A helical minibinder against a bacterial DUF2695 protein

The target was a bacterial DUF2695 domain-containing protein, and the chain used may represent a single domain of it.

Target sequence: MDKARKKELLKDYKAKEKQNFQDSLPMDEELFWNLFDYVDEKLEANDGCDHSLTFTREFLETQKVDVESVLDWIINEGGGCDCEVLYNVEERFEEYR

Starting binder, 63 residues: QNIIHIIYQIGWRIRRRIMSIIRHRVFRRLKPRIREILQKIVRRLLRRIFRKIMRRIIRRILQ

The predicted pose of the binder on its target:
Amino acid sequence: MDKARKKELLKDYKAKEKQNFQDSLPMDEELFWNLFDYVDEKLEANDGCDHSLTFTREFLETQKVDVESVLDWIINEGGGCDCEVLYNVEERFEEYR
Amino acid sequence: QNIIHIIYQIGWRIRRRIMSIIRHRVFRRLKPRIREILQKIVRRLLRRIFRKIMRRIIRRILQ
Repeated sequence: MDKARKKELLKDYKAKEKQNFQDSLPMDEELFWNLFDYVDEKLEANDGCDHSLTFTREFLETQKVDVESVLDWIINEGGGCDCEVLYNVEERFEEYR
Repeated sequence: QNIIHIIYQIGWRIRRRIMSIIRHRVFRRLKPRIREILQKIVRRLLRRIFRKIMRRIIRRILQ
């Protein structure tokens, strides 16, 4: 396989993976970025995490989304508490920027 | 896990201190709408930087 063909295949693969990720999301990607901002601000205001998804759930309940479906997705992606939402779940979105 | 969570808290406390300094020296002189926008940008940047640093530290501890 020549160099030009290999580069094209990698580009196509990455584009397909990004699209698959976006299609799999349980809510709009913009809402996830707003969620991450909200959780970060609430953790600052409350001096840390209580080892649960308190602030994540709080944000989702103010949005017109299926809260339990989004929470299940977040937990599956490694977000078992508000700190992990920022360290594990947000990382997935940085991966595809 | 407790040790991973403690490491995240250390990183988070450092970011909070940095934000406090920036708010005092830079943001307080800005109009409220501009302050809000810049604070969002800076918070997102700090999260990205510190996540990379803390993740590297955690990998070294848990390997």

The site was strongly acidic. One helical stretch of the target presented D37, D40, E41 and E44, and another E84, E90, E91 and E94. Among these carboxylates lay the nonpolar surfaces of F36, L43, L86 and Y87, while a loop contributed D47, G48, C49 and H51.

The starting binder met this surface with two helices. The first supplied the rings of H5, Y8 and W12 along with several arginines, and the second supplied R43, R44, R47, R48, R51, M54 and R55. Each candidate carried two replacements in the template, meaning the best design up to that point, and was compared with it. All structures and binding effects described here were predicted by computation, and none was measured in a laboratory.

Introducing R15Q and R51L gave a large decline in predicted binding. In the template, binder R15 on the first helix formed a salt bridge with target D40. Binder R51, on the second, paired with target E90, E91 and E94, lay against Y87 and hydrogen-bonded to the L86 backbone. Both replacements removed a charge, and leucine also lacks a side-chain hydrogen-bond donor. The candidate could not be placed reliably on the target, and the starting design remained the template.

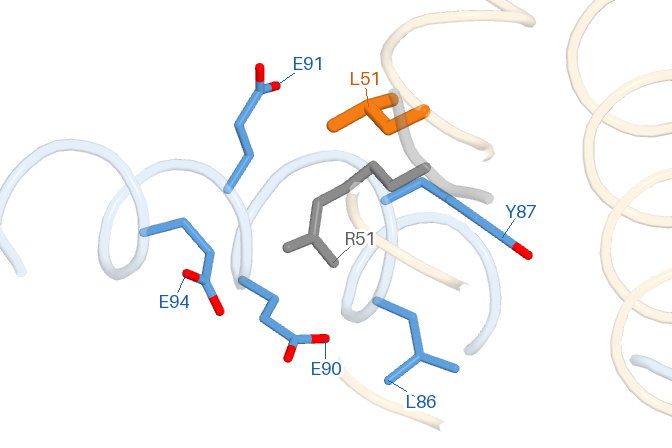
Binder replacement R51L, with the old side chain in gray, the new one in orange and target L86, Y87, E90, E91 and E94 in blue. Each close-up shows one of several predicted models, with close polar atoms joined by dashes; the description keeps to bonds found in a majority of the models.

With R44Y and R51F, both on the second helix, predicted binding fell short of the template's. Binder Y44 gave up the arginine's salt bridge to target D37 and hydrogen-bonded to E94 and R97 instead. Binder F51 rested on target L86 and Y87, but the ion pairs and backbone hydrogen bond at that position were gone. The aromatic contacts apparently did not repay the lost electrostatic ones.

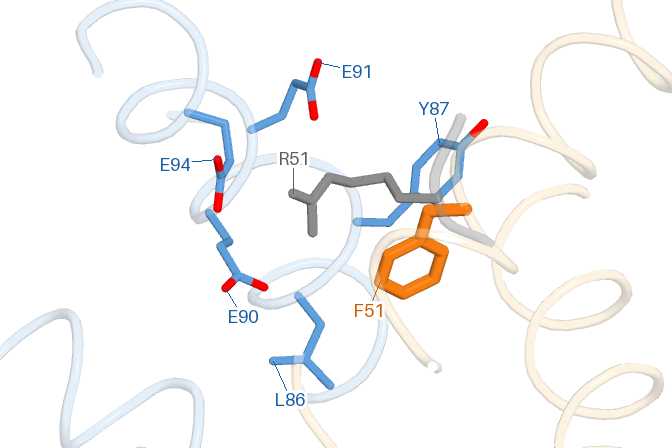
Binder R51F with target L86, Y87, E90, E91 and E94.

For W12Y with R51W, the prediction was a severe setback. Binder W12, on the first helix, had lain against target L43, while binder R51 had engaged the target's glutamate cluster. No dependable complex emerged to show what the new rings did. Tryptophan can donate a hydrogen bond, but it is rigid and neutral, and was plausibly a poor substitute for arginine among carboxylates.

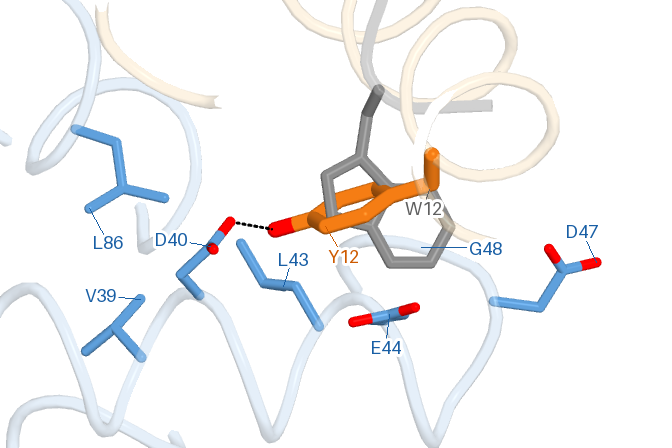
Binder W12Y near target D40, L43, E44, D47 and G48.

The R15L and R55Y replacements compromised predicted affinity. Binder L15 lost the salt bridge to target D40 and found no lasting partner. Late in the second helix, binder Y55 kept the hydrogen bond to the backbone of target Y87 and added packing against E91. The missing ion pair was the most visible loss, although either replacement could have been responsible, since each withdrew a positive charge.

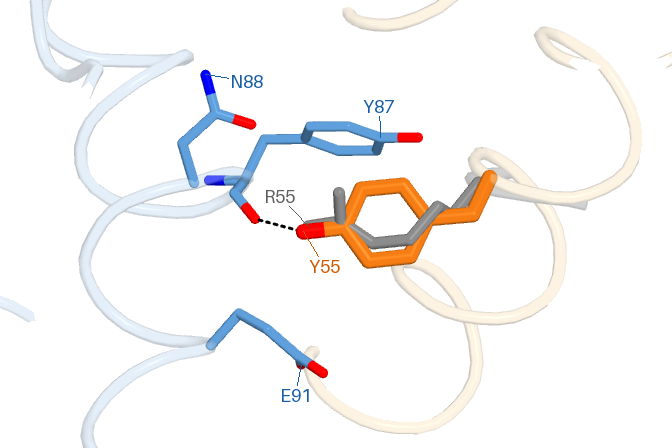
Binder R55Y beside target Y87, N88 and E91.

The modelled grip of the candidate carrying Y8R and W12L was about as tight as before. Binder Y8 had rested on target C83 and Y87, whereas R8 retained Y87 and formed a salt bridge with E84. Binder L12 preserved the tryptophan's contact with target L43 and also met G48, suggesting that a large ring was dispensable there. With no clear gain, neither replacement was carried forward.

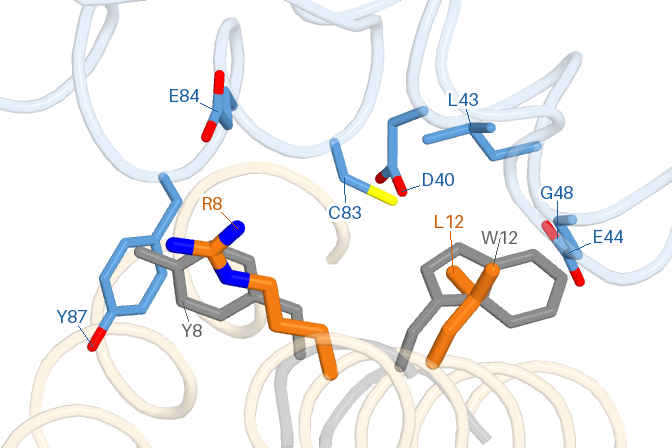
Binder Y8R and W12L with target L43, G48, C83, E84 and Y87.

Introducing Y8M and R44A lowered predicted binding. Binder M8 stayed against target C83 but exchanged Y87 for L86, and binder A44 lost the arginine's hold on target D37. The whole binder also shifted, so that its R47 lost contact with target F36 and its salt bridge to D37. The cost may therefore have spread beyond the replaced positions.

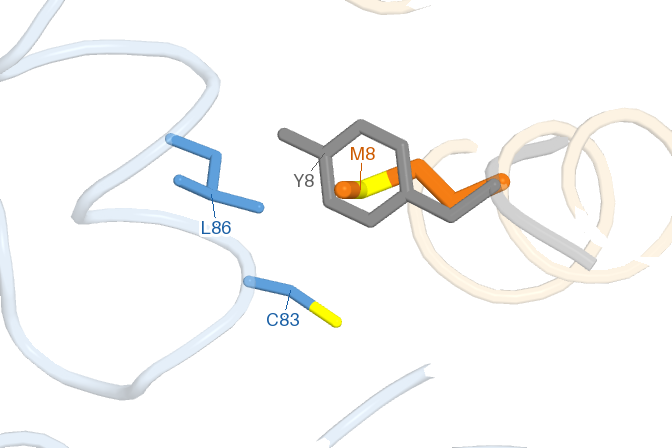
Binder Y8M near target C83 and L86, with the old binder superimposed on the new pose.

The candidate with W12I and K40L greatly underperformed the template in predicted binding. Binder W12 had packed against target L43, while binder K40, on the second helix, had only grazed target D37. The candidate had no well-defined binding mode, and those modest contacts did not explain so large a fall. Isoleucine branches close to the backbone and may have fitted poorly, or the lysine's charge may have mattered at a distance.

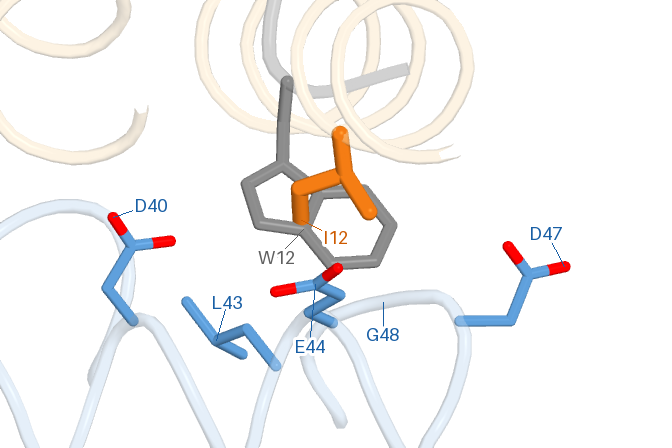
Binder W12I near target D40, L43, E44, D47 and G48.

Taken together, G11E and R47M were a predicted setback. Binder R47 had bridged both acidic stretches of the target, pairing with D37, D40 and E90 while lying against F36 and L86. Methionine made only nonpolar contacts, with target L86 and Y87. On the first helix, binder E11 hydrogen-bonded to target Y87 where glycine had made no steady contact. That bond seemingly could not offset losing a cation and adding an anion near an acidic site.

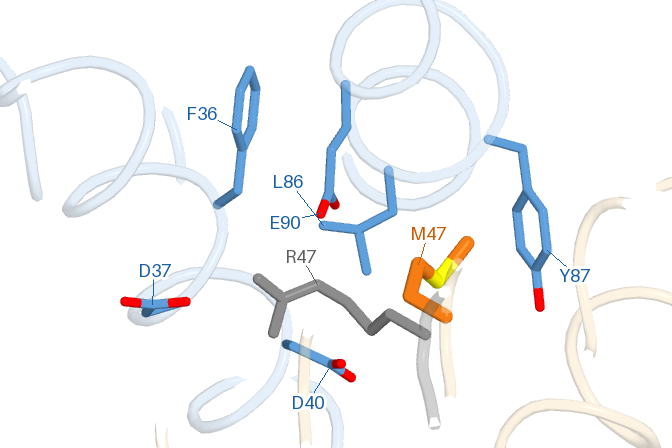
Binder R47M among target F36, D37, D40, L86, Y87 and E90.

The H5Q and R51H replacements sharply reduced computed affinity. Binder H5, early in the first helix, had nestled against target C49, H51 and C83, but the candidate's placement was too uncertain to assign new contacts. Histidine is shorter than arginine and mostly uncharged at neutral pH, so at binder position 51 it probably could not sustain the ion pairs with the target's glutamates.

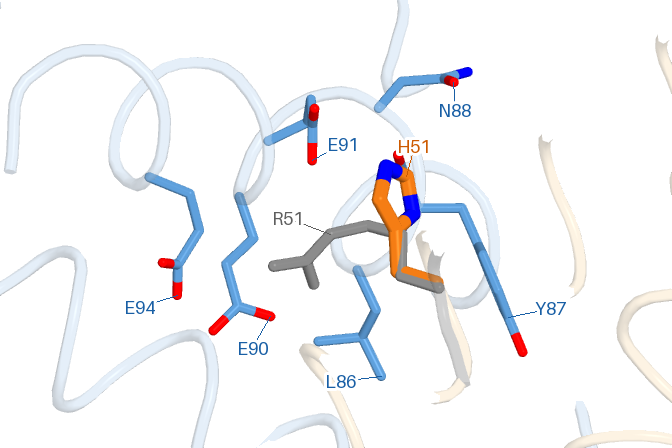
Binder R51H superimposed on the template's pose, near target L86, Y87, E90, E91 and E94.

With R13K and R16K, both on the first helix, the predicted grip was essentially no tighter or looser. Binder R13 had only brushed target D47, and K13 made no steady contact. Binder K16 reproduced the arginine's packing against target E44 and its salt bridge to D47. Keeping the charge appeared sufficient here, and the template was left unchanged.

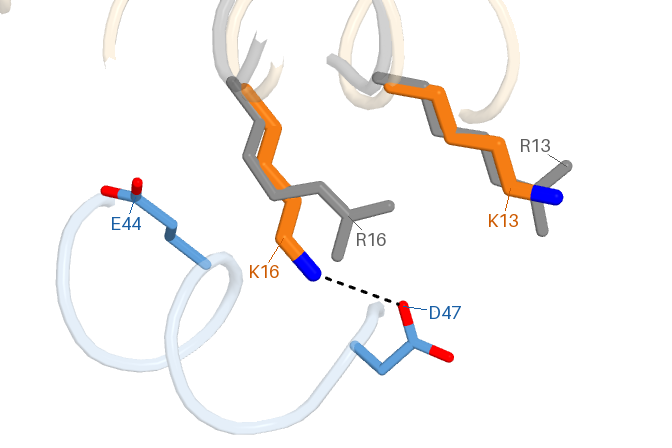
Binder R13K and R16K with target E44 and D47.

Introducing R47N and R51H produced a steep decline in predicted binding. Between them, the two binder arginines had paired with target D37, D40, E90, E91 and E94. With shorter, largely neutral side chains in their place, no trustworthy arrangement of the complex was found. The second helix had probably lost its main electrostatic anchorage.

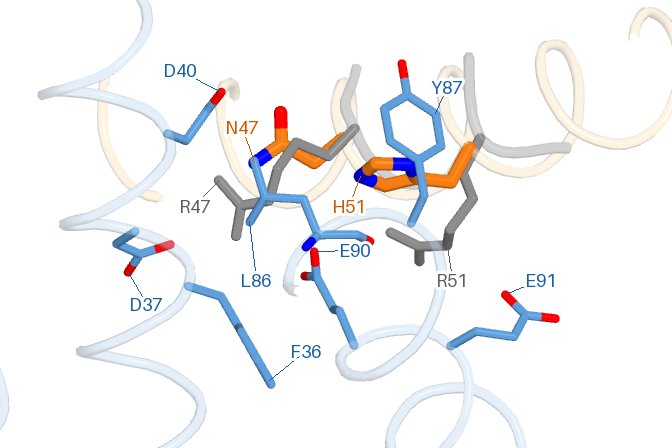
Binder R47N and R51H superimposed on the template's pose, near target D37, D40, Y87, E90 and E91.

The R51F and M54F candidate trailed the template in modelled binding. Binder F51 again settled on target L86 and Y87 without the arginine's polar bonds. One turn along the helix, binder M54 had packed against target Y87, but F54 found no stable contact. Binder Y8 and W12 also parted from target Y87 and L43, respectively, so the added rings may have disturbed the neighbouring packing.

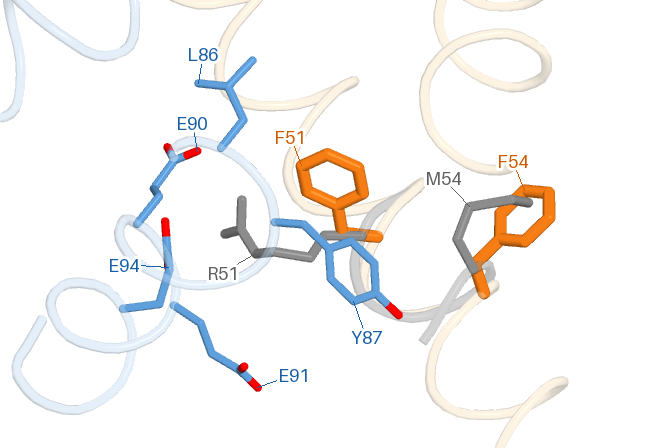
Binder R51F and M54F with target L86, Y87, E90, E91 and E94.

The computed result for R44L with R48E was a setback. Binder L44 scarcely reached target D37, the arginine's salt-bridge partner. Binder R48 had lain against target E94, though close to the like charge of R97, and glutamate now set a negative charge beside E94. Binder R47 also lost its bridge to target D37, and binder R51 its bond to the target L86 backbone, suggesting that poorer charge matching had loosened the second helix.

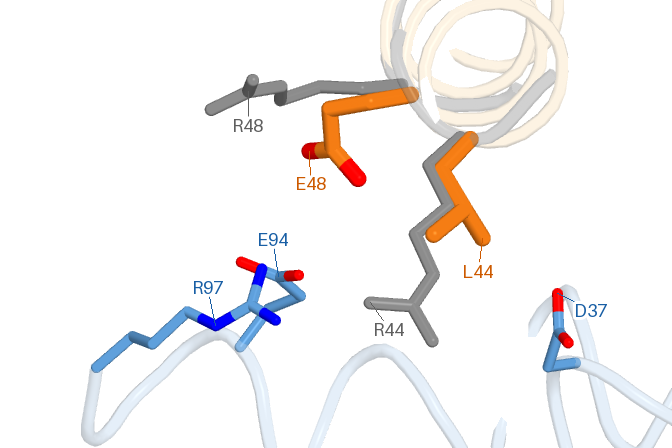
Binder R44L and R48E near target D37, E94 and R97, with the old binder superimposed on the new pose.

The R47H and R55S replacements severely compromised predicted affinity. They removed the binder arginine that paired with target D37, D40 and E90 and the one that hydrogen-bonded to the target Y87 backbone. The resulting complex was too uncertain to interpret, but histidine and serine probably lacked the reach and charge to take over those roles.

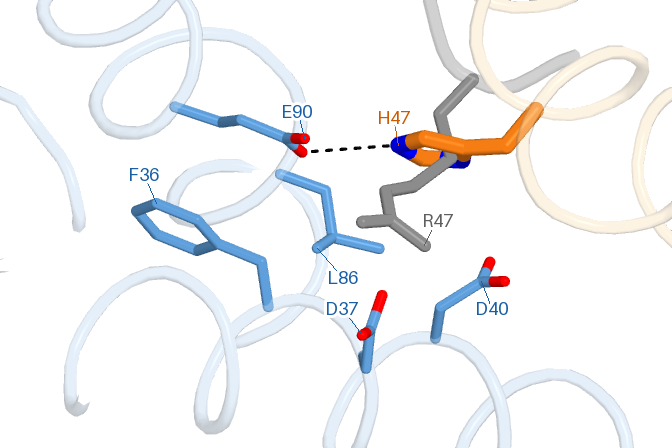
Binder R47H among target F36, D37, D40, L86 and E90.

With K40Y and F50V, the modelled grip was looser than before. Binder Y40 turned a marginal contact with target D37 into a hydrogen bond, and binder V50, like the phenylalanine before it, only skimmed target Y87. Elsewhere on the second helix, R47 lost contact with target F36 and K52 gained a salt bridge to target E91. These mixed changes did not clearly explain the decline, and the starting design was still the template.

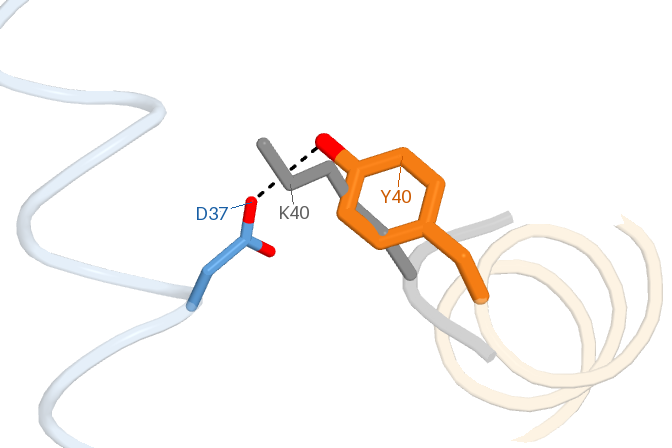
Binder K40Y beside target D37.

Introducing G11S and R55K improved predicted binding. Binder S11 added a hydrogen bond to target Y87 where glycine had offered nothing, and did so without the negative charge of the earlier glutamate. Binder K55 kept the bond to the target Y87 backbone, packed against Y87 and E91, and hydrogen-bonded to N88. It also took over the salt bridge to target E91 from binder R51. Either replacement could have supplied the gain, and both entered the template.

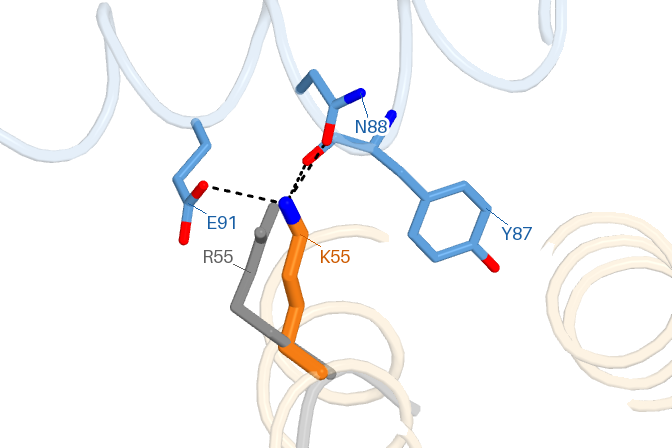
Binder R55K beside target Y87, N88 and E91.

The candidate adding W12L and R15Q outperformed this new template in predicted binding. Binder W12 had been lying across target L43, E44, D47 and G48, whereas L12 packed against target Y87. Binder Q15 exchanged the salt bridge with target D40 for a hydrogen bond to Y87, and binder R16 lost its bridge to target D47. Gathering contacts around the tyrosine may have outweighed those losses. The result also suggested that R51L had been the main liability when paired with R15Q earlier, although the template then differed. Both replacements were carried forward.

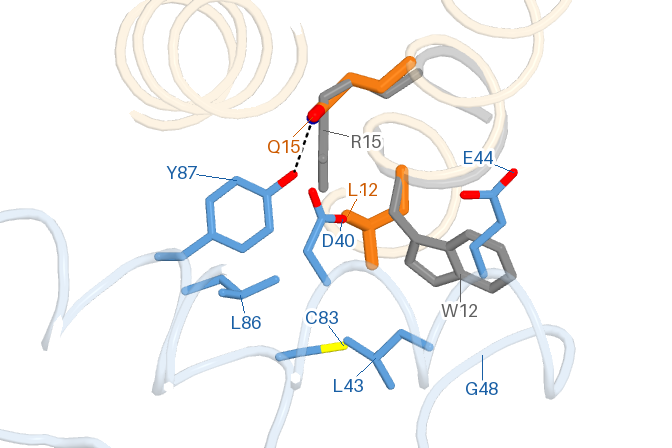
Binder W12L and R15Q with target D40, L43, E44, G48 and Y87.

For R16K with M54V, the prediction was a further improvement. In the template, binder R16 paired with target D40 and E44 and bonded to the D40 backbone. K16 stayed against target E44, hydrogen-bonded to its backbone and restored the bridge to D47. Binder V54 kept the methionine's contact with target Y87, and binder R51 regained a bridge to target E94. R16K had made little difference when paired with R13K, so the benefit may have depended on valine or on the altered surroundings. This candidate became the template.

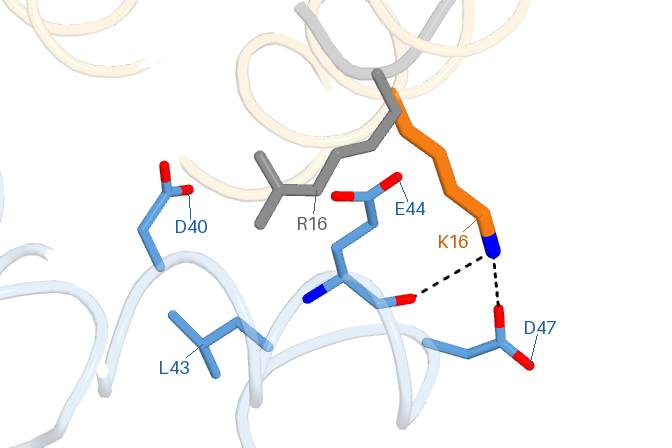
Binder R16K with target D40, L43, E44 and D47.

The Q9N and Q15F replacements weakened predicted affinity. Binder Q9, on the first helix, had hydrogen-bonded to the backbone of target C49, but asparagine, one methylene shorter, only grazed G48 and C49. Binder Q15 had by now only a faint contact with target Y87, and F15 engaged target D40 and E44 just as weakly. Binder L12 also lost its packing against target Y87. Shorter reach, an ill-fitting ring or both may have unsettled the helix, and the template was retained.

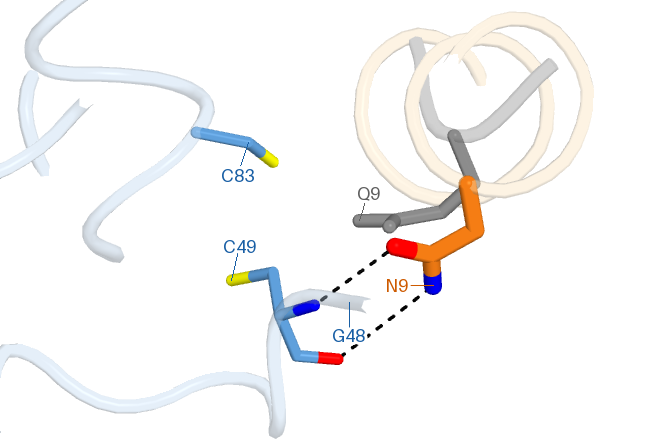
Binder Q9N near target G48, C49 and C83.

The best design overall combined G11S, W12L, R15Q, R16K, M54V and R55K. It was predicted to bind far better than the starting binder, and its interface was modelled with confidence.

Final binder sequence: QNIIHIIYQISLRIQKRIMSIIRHRVFRRLKPRIREILQKIVRRLLRRIFRKIVKRIIRRILQ

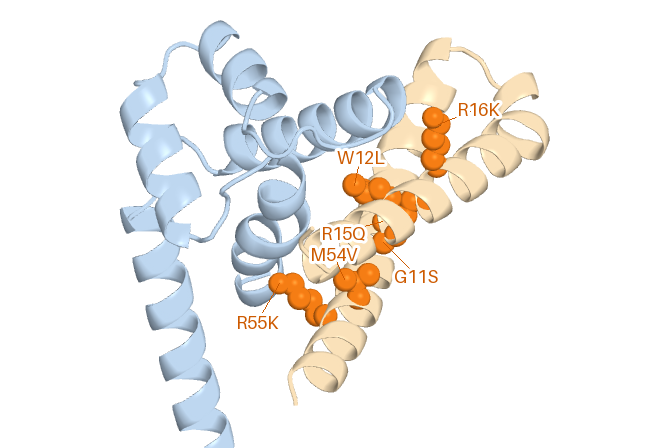
The final complex, with the target in pale blue, the binder in pale orange and the side chains that differ from the start as orange spheres.

The predictions favored a binder that answered the target's carboxylates with long, positively charged side chains. On the second helix, binder R47 spanned target D37, D40 and E90, and binder R51 joined target E90, E94 and the L86 backbone. Every candidate that replaced either arginine fared worse, although each also carried another replacement. Binder R43, R44, R48 and K55 extended this network, with K16 and R23 contributing from the first helix.

The predictions also favored surrounding target Y87, with packing from binder Y8, the modest aliphatic side chains L12 and V54, a small neutral hydrogen-bonding group at S11, and K55 reaching its backbone. Binder H5 and Q9 held the target loop, and position 15 could do without its charge. The changes to avoid appeared to be neutral or aromatic substitutes at binder positions 47 and 51, loss of the cation at 40 or 44, acidic residues at 11 or 48, and phenylalanine at 15 or 54.